# Nanobody substitutions against a CopY family transcriptional regulator

Target, a CopY family transcriptional regulator from unclassified Acidobacteriota: MLTGLWGARWRRAGDPLDGTLGSLERAVMAVVWEQPEVTVRDVHARLTRSVAYTTVMTTLDRLYKKGLVQRTRIGRAFVYSAAQTREELEAAVAGGVLRGLLTNGSGAALPILSNLVEAVGRQDGAVDLLNELEKIVRDKRERMERERKDPS

Starting nanobody, numbered sequentially: QVQLVESGGGVVQAGGSLRLSCAASGSTSGIYLMAWYRQAPGNVRRLVAAINTIIGKINYEDSVRGRFTISRDNAENTVSLQMNSLKPEDTAIYYCNVRFDDRETDDVSDSWGQGTQVTVSS

Co-folded model of the target and the binder:
């Protein structure tokens, strides 16, 4: 496992939540994302690692307090569901890192963006991804123009 | 353990603006919520604005929506409250609050700032 200057650079590409969530929190979220609604018992039964039932309960409670799961009481038990999809959470975490880099180094924003575009260009299907990026930029500019012309 | 230093309070005419700032220090890596509360004399402390720092969700009290803006600087662990179009009823002590995953206690905890007075004169 490799680590880099910004904490996650040398990590394996498959877990962008490392550094934001602890190991058990990530394992519990993986179970929560597999099912529309789960109880503590459901999560405890599906974890591959041997942990106490009460540890799963407190982990779900912490995730609830952190805003990552929602819960509803049904009878005497809570039923949990994810507040966001896995993809939505991963995007939010990545967006926070990018925002920090772009705002703290405003004179360096263009090099950072150029490096991101270069990284996209090195992937299979790069042209399609670059086309989607262009569309995103265009849609954002058009929205900003509409909002300036129609400030309700 | 997280320590908070608030700044930016003061006296301002109605319709004016102020910017509050709160810098968090110490064990800040576990912060998941940053918020501003306020307390007018004789009243309970009430939420004004909050930002969930994991998912980015922002919430405002209805009376300040559109006038106040909460924002965060991740590099300095600073949360700010830009307060525009101030009214006399915004007069209160404003408190910074952060909630964090406290690794030493294996629990969630919060910290409060000392409070900063905001007074809006007519």
């Amino acid at each position: 496992m490799l680590t880099g200057l910004w904490g996650a650079r040398w990590r394996r590409a498959g877990d962008p939540l490392d550094g934001t969530l602890g190991s058990l929190e990530r394992a519990v979220m993986a179970v929560v994302w597999e099912q529309p609604e789960v109880t503590v018992r459901d999560v405890h039964a599906r974890l591959t690692r041997s942990v106490a039932y009460t540890t799963v309960m407190t982990t779900l409670d912490r995730l609830y307090k952190k805003g990552l799961v929602q819960r509803t009481r049904i009878g005497r038990a809570f039923v949990y569901s994810a507040a966001q999809t896995r993809e939505e959470l991963e995007a939010a975490v990545a967006g926070g890192v990018l925002r920090g880099l772009l705002t703290n180094g405003s004179g360096a924003a263009l090099p950072i963006l150029s490096n991101l575009v270069e990284a996209v260009g090195r992937q299979d299907g790069a042209v399609d991804l670059l086309n989607e990026l262009e569309k995103i930029v265009r849609d954002k500019r058009e929205r900003m123009e509409r909002e300036r012309k129609d400030p309700s | 353990q997280v320590q908070l230093v608030e700044s930016g309070g003061g006296v301002v005419q109605a319709g004016g603006s102020l910017r509050l700032s709160c810098a968090a220090s110490g064990s800040t890596s576990g912060i998941y919520l940053m918020a501003w509360y306020r307390q007018a004399p004789g009243n309970v402390r009430r939420l004004v604005a909050a930002i969930n720092t994991i998912i980015g969700k922002i919430n405002y009290e209805d009376s300040v929506r559109g006038r106040f803006t909460i924002s965060r600087d991740n590099a300095e662990n600073t949360v700010s409250l830009q307060m525009n179009s101030l009214k006399p009823e915004d007069t209160a002590i404003y408190y910074c609050n952060v909630r964090f995953d406290d690794r030493e206690t294996d629990d969630v905890s919060d910290s409060w700032g000392q409070g900063t007075q905001v007074t809006v004169s007519s």

All structures and outcomes here come from computer prediction, not measurement.

## Trial 1: V108L

Binder V108, in CDR3, rests against target K65. What is the expected effect of leucine here?

Result: It is expected to enhance binding, and becomes the current lead. L108 reaches target R62 as well as K65, probably because its longer side chain covers more of their hydrocarbon stems.

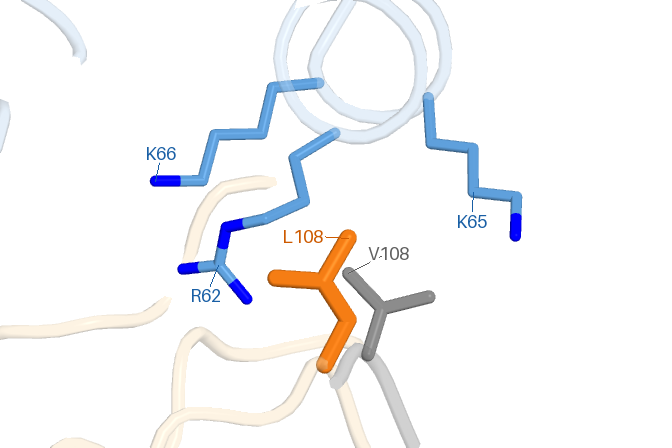
V108L beside target R62, K65 and K66, with the old side chain gray, the new orange and target residues blue. Each close-up shows one of several predicted models, with close polar atoms joined by dashes; some don't hold up in repeat predictions, and the text doesn't count them.

## Trial 2: I55H/L108P

Binder I55, in CDR2, touches target Q84, while L108 covers R62 and K65. Does binding survive I55H/L108P intact?

Result: No, predicted binding weakens sharply, with no reliable placement on the target. Proline may distort CDR3, or histidine may fit poorly.

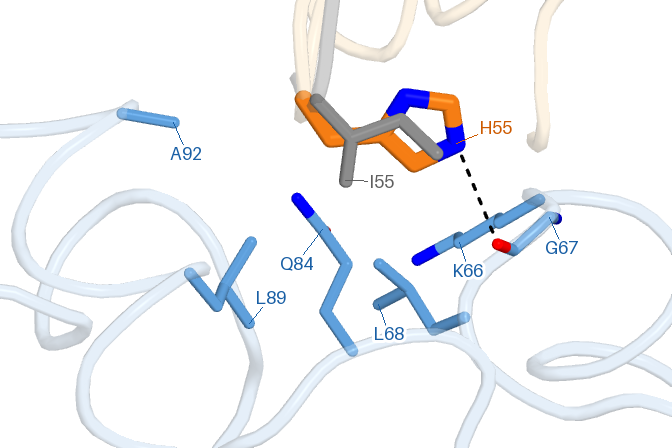
I55H with target residues including Q84, L89 and A92.

## Trial 3: D101N/D106K

In CDR3, D101 forms salt bridges with target R62 and K66, though near the like-charged E25. D106 grazes R62. Would D101N/D106K hold more firmly?

Result: No, far less firmly in the prediction, and the pose is uncertain. Removing two negative charges and adding a positive one probably suits this basic patch poorly.

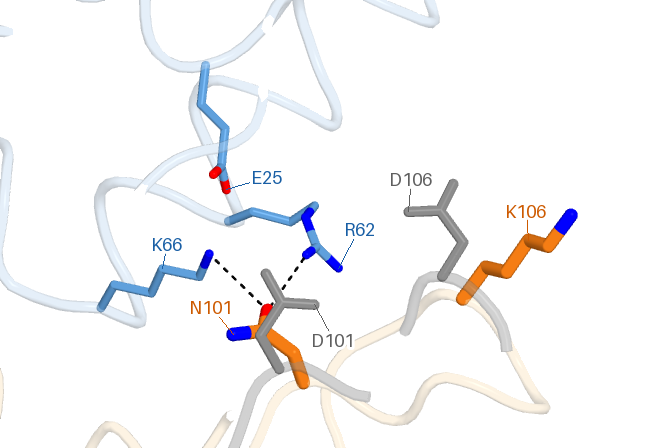
D101N/D106K with target E25, R62 and K66.

## Trial 4: I55M/D107S

Binder I55 contacts target Q84, and D107 in CDR3 only brushes R62. How should I55M/D107S rank against the current lead?

Result: Above it in predicted binding, so both substitutions are kept. M55 adds target L89 and A92, while S107 stays marginal and binder I54 eases off T20. Flexible methionine plausibly reaches a hydrophobic patch that isoleucine misses, though its contribution is not isolated.

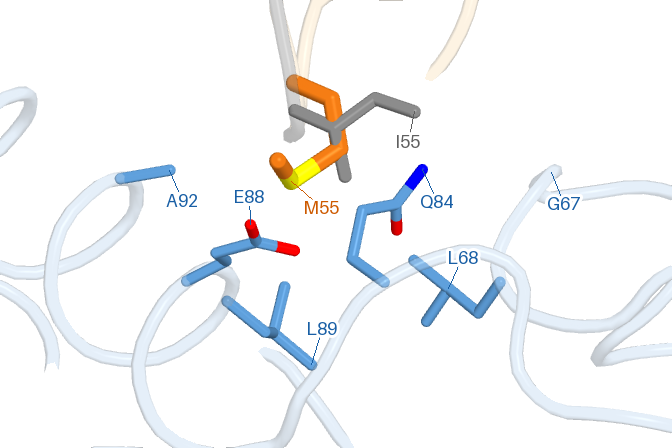
I55M with target residues including Q84, L89 and A92.

## Trial 5: I54F/S107D

Binder I54, in CDR2, lightly touches target T20, K66, L68, L89 and A92, and S107 skims R62. Would I54F/S107D lose grip?

Result: Yes, its modelled grip loosens greatly. F54 sits against T20, K66 and L68, and D107 still skims R62. Binder D101 loses its packing against K66, but the contacts hardly explain so large a drop.

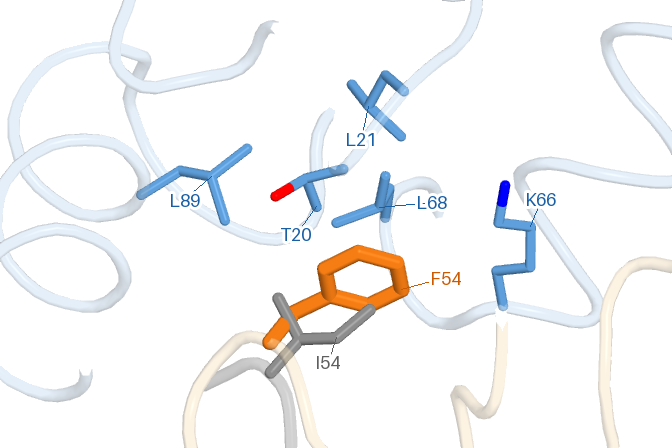
I54F with target residues including T20, K66 and L68.

## Trial 6: D101Y/S107D

Binder D101 pairs with target R62 and K66, and S107 is peripheral. What should D101Y/S107D do to binding?

Result: It is expected to diminish binding greatly. The nanobody adopts a different pose, with Y101 against target I74 and G75, and D107 bridging to R41. Losing the original salt bridges may have unmoored it.

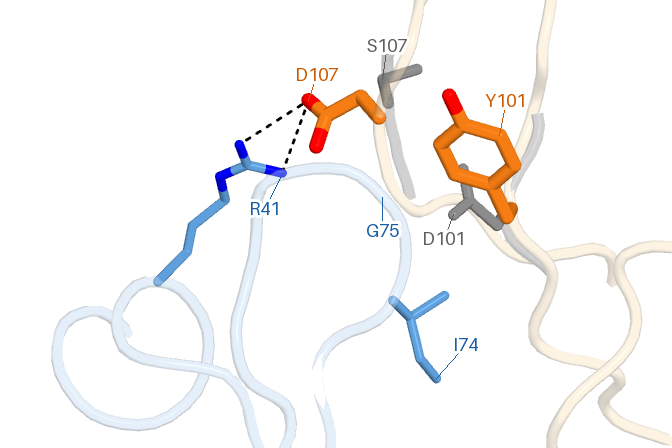
D101Y/S107D with target R41, I74 and G75, the old binder laid onto the new pose.

## Trial 7: Y32E/M55Y

Binder Y32, in CDR1, leans on target K66, and M55 on Q84, L89 and A92. Does binding come through Y32E/M55Y intact?

Result: No, it is predicted to weaken severely, and no dependable pose emerges. Glutamate complements lysine's charge but gives up the aromatic surface, and a rigid ring may not fit at 55.

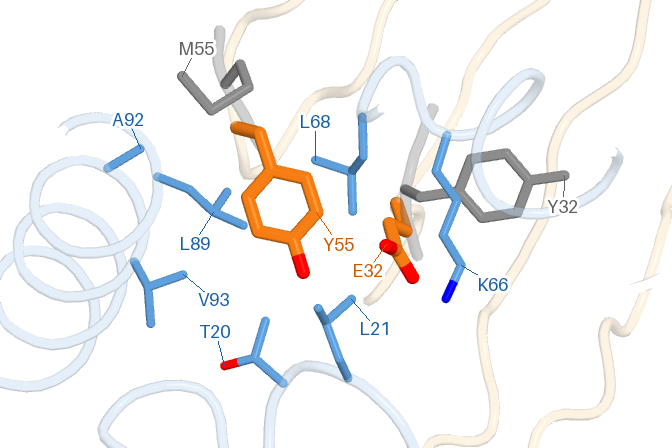
Y32E/M55Y with target residues including K66, L89 and A92.

## Trial 8: Y32R/S107T

Binder Y32 lies against target K66, while S107 hardly meets R62. Would Y32R/S107T give a firmer hold?

Result: No, the computed hold is much weaker and the placement unreliable. Arginine beside the target's lysines may be repelled, although threonine's part is unknown.

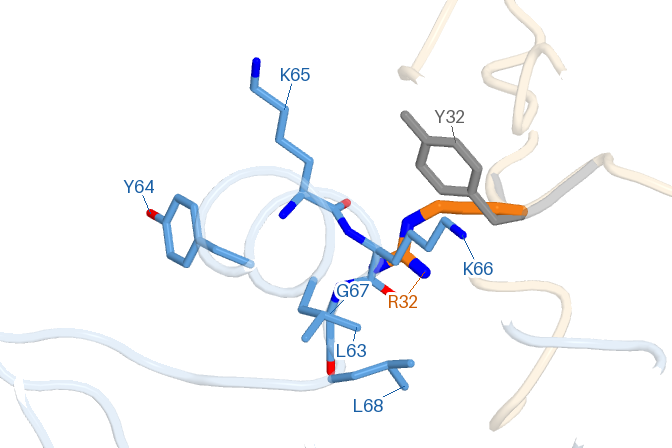
Y32R with target residues including K65 and K66, the variant laid onto the earlier pose.

## Trial 9: N52A

Binder N52, in CDR2, hydrogen-bonds to the backbone of target K66. Where should N52A rank?

Result: Below the current lead in predicted binding. A52 makes no lasting contact, although binder I54 settles against T20 and L68. Alanine seems too small to replace the lost bond with packing.

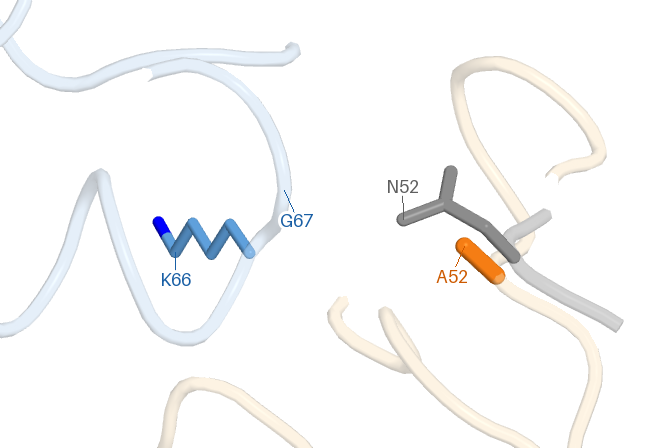
N52A with target K66 and G67.

## Trial 10: R99N/D106Y

In CDR3, binder R99 has no consistent target contact, and D106 here forms a salt bridge with target R62. Would R99N/D106Y lose grip?

Result: No, its predicted grip tightens, making it the current lead. Y106 lies against R62 and hydrogen-bonds to target T59, while N99 stays out of contact. The ring may repay the lost salt bridge, and shedding a positive charge may also help.

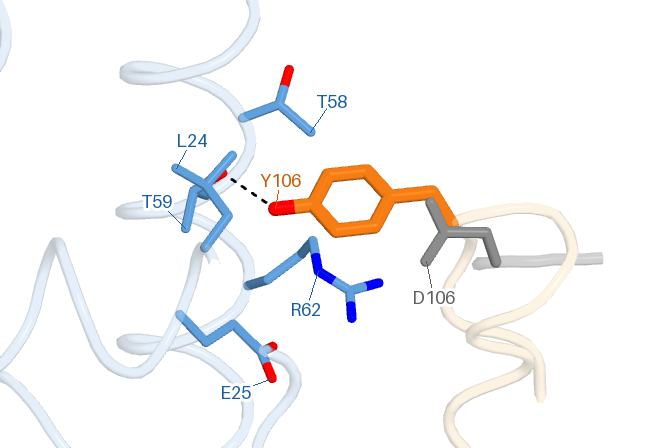
D106Y with target residues including T59 and R62.

## Trial 11: M55N/Y106W

Binder M55 contacts target Q84, L89 and A92, while Y106 engages T59 and R62. What effect is expected from M55N/Y106W?

Result: Binding is expected to fall steeply, with no trustworthy pose. Asparagine is short and polar for the hydrophobic patch, and tryptophan lacks tyrosine's hydroxyl. Either could matter.

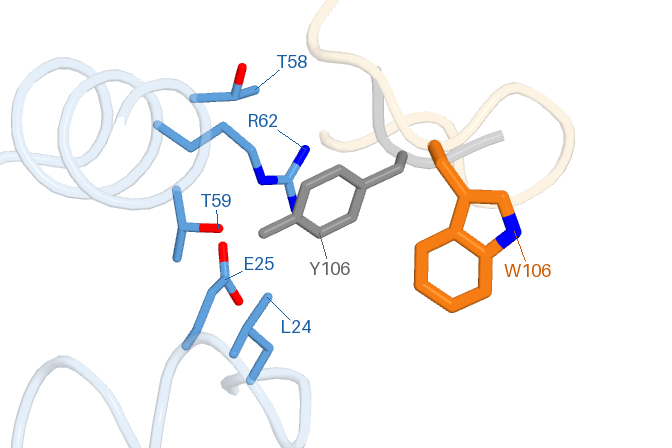
Y106W with target residues including T59 and R62, the variant laid onto the earlier pose.

## Trial 12: N52L/G56N

Binder N52 bonds to the backbone of target K66, and G56, also in CDR2, makes no regular contact. Does binding survive N52L/G56N?

Result: Yes, and it is predicted to improve, so both are carried forward. L52 packs against K66 and N56 grazes target R99. Binder I54 gains L68, and framework E76 gains a salt bridge to target R99. Leucine may supply packing that alanine could not, though N56 may share the credit.

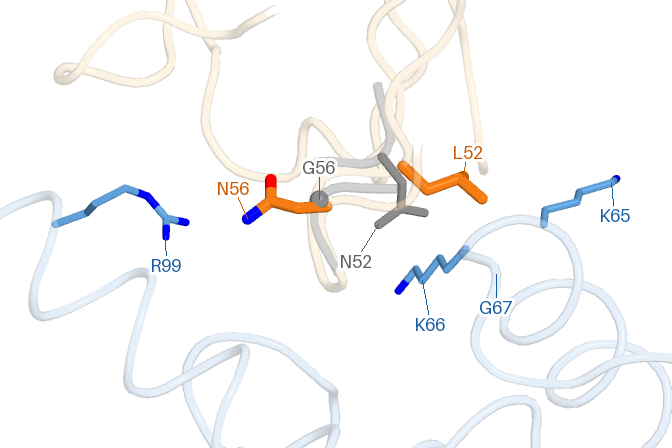
N52L/G56N with target K65, K66, G67 and R99.

## Trial 13: L52N/L108V

Binder L52 rests on target K66, and L108 on R62 and K65. Would restoring both starting residues hold the target more firmly?

Result: No, much less firmly in the model. N52 regains its hydrogen bond and binder Y106 adds a backbone one to R62, but V108 only brushes R62 and K65, and binder Y32 loses K65. Packing seems to outweigh those bonds.

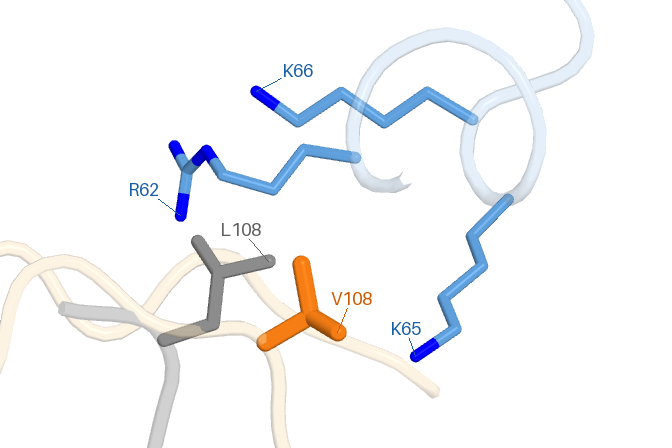
L108V with target R62, K65 and K66.

## Trial 14: M55I/L108F

Binder M55 now spans target Q84, E88, L89 and A92, while L108 covers R62 and K65. How should M55I/L108F rank?

Result: Below the current lead in computed binding. F108 adds K66, but I55 touches only G67 and Q84, and binder E76 loses its salt bridge. Retreat from the hydrophobic patch is a plausible cause.

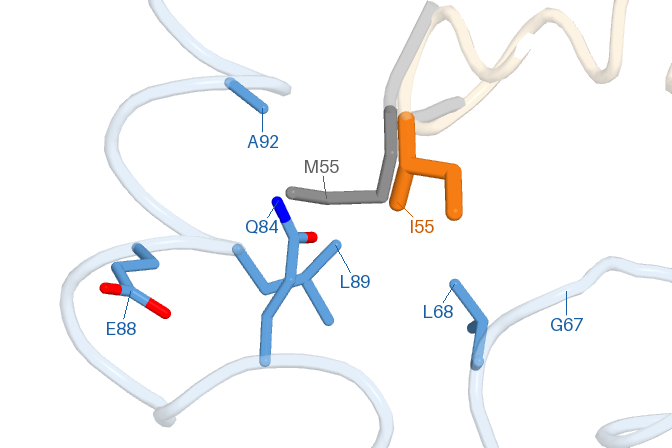
M55I with target residues including G67, Q84, L89 and A92.

## Trial 15: D101Y/L108Y

Binder D101 bridges target R62 and K66, and L108 lies over R62 and K65. Would two tyrosines loosen the grip?

Result: Yes, the predicted grip loosens drastically, leaving the pose in doubt. As in trials 3 and 6, losing the charge at 101 may be responsible, though it never changes alone.

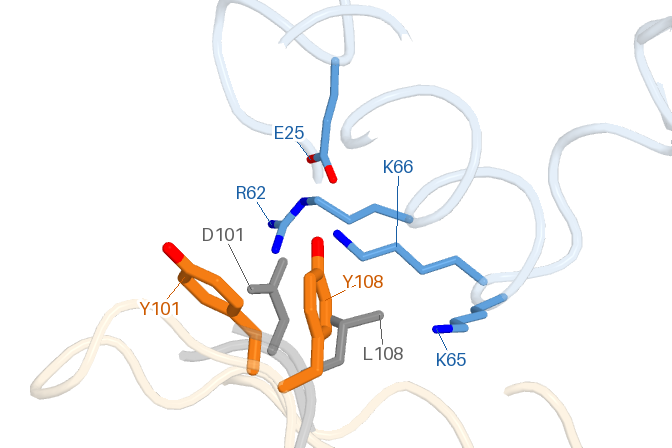
D101Y/L108Y with target E25, R62, K65 and K66, the variant laid onto the earlier pose.

## Trial 16: Y32W/M55W

Binder Y32 contacts target K65 and K66, and M55 the patch around L89. What is the expected effect of Y32W/M55W?

Result: It is expected to diminish binding markedly, and the nanobody cannot be placed with confidence. Tryptophan may be too bulky at either position.

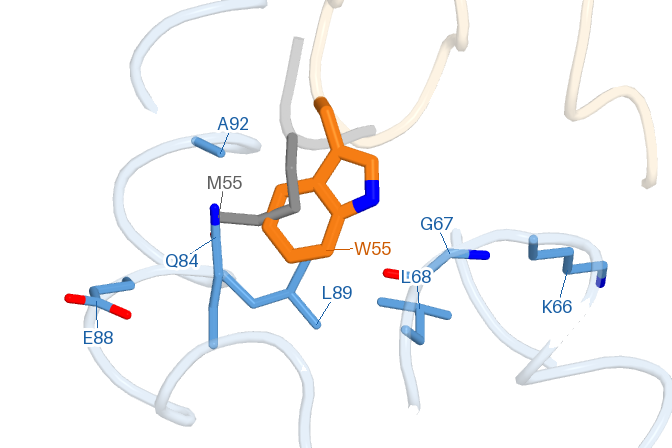
M55W with target residues including Q84, E88, L89 and A92.

## Trial 17: I54T/N56S

Binder I54 nestles against target T20, K66 and L68, while N56 just reaches R99. Does binding withstand I54T/N56S?

Result: No, modelled binding weakens greatly, with no convincing pose. Smaller, polar threonine may sacrifice hydrophobic contact with L68, but serine could contribute too.

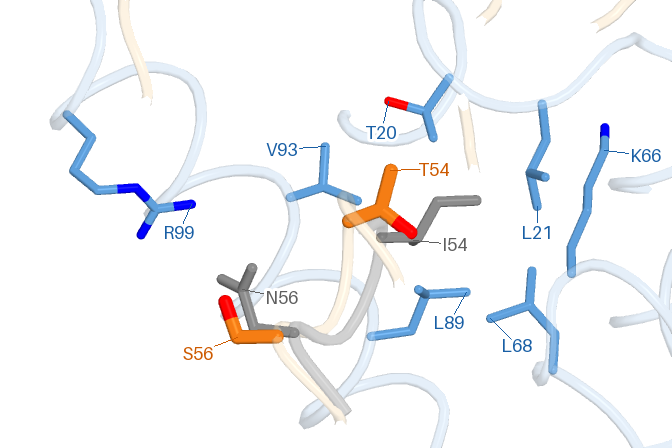
I54T/N56S with target residues including T20, L68 and R99, the variant laid onto the earlier pose.

## Trial 18: Y32A/M55L

Binder Y32 covers target K65 and K66, and M55 reaches Q84, E88, L89 and A92. Would Y32A/M55L hold more firmly?

Result: No, far less firmly by prediction, and the placement is doubtful. Alanine removes the ring, and branched leucine may lack methionine's reach.

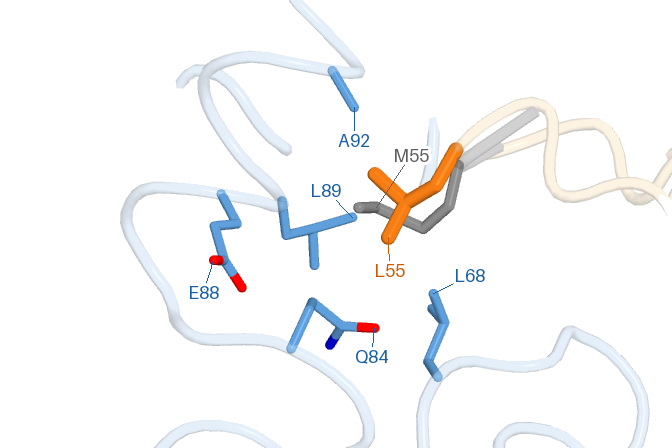
M55L with target residues including Q84, L89 and A92, the variant laid onto the earlier pose.

## What this target wants

The best design comes from trial 12 and carries N52L/I55M/G56N/R99N/D106Y/D107S/V108L. It is predicted to bind far better than the start, with a confidently modelled interface.

Final sequence: QVQLVESGGGVVQAGGSLRLSCAASGSTSGIYLMAWYRQAPGNVRRLVAAILTIMNKINYEDSVRGRFTISRDNAENTVSLQMNSLKPEDTAIYYCNVNFDDRETYSLSDSWGQGTQVTVSS

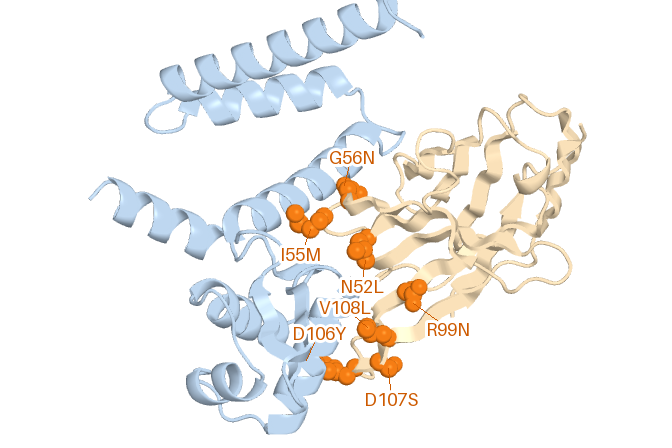
The final complex, target pale blue and binder pale orange, with side chains that differ from the start as orange spheres.

The predictions favor meeting the target's basic helix, at R62, K65 and K66, with an aspartate at binder 101 and packing around it: tyrosines at 32 and 106, leucines at 52 and 108. In CDR2 they favor isoleucine at 54, against target T20, K66 and L68, and slender methionine at 55, reaching L89 and A92. Binder E76 adds a salt bridge to target R99.

They disfavor removing the charge at 101, adding positive charge beside the basic helix, shrinking 32, 52 or 108, and placing rings or short polar groups at 54 or 55. Only V108L and N52A are tested alone, so the other preferences are inferred from paired substitutions.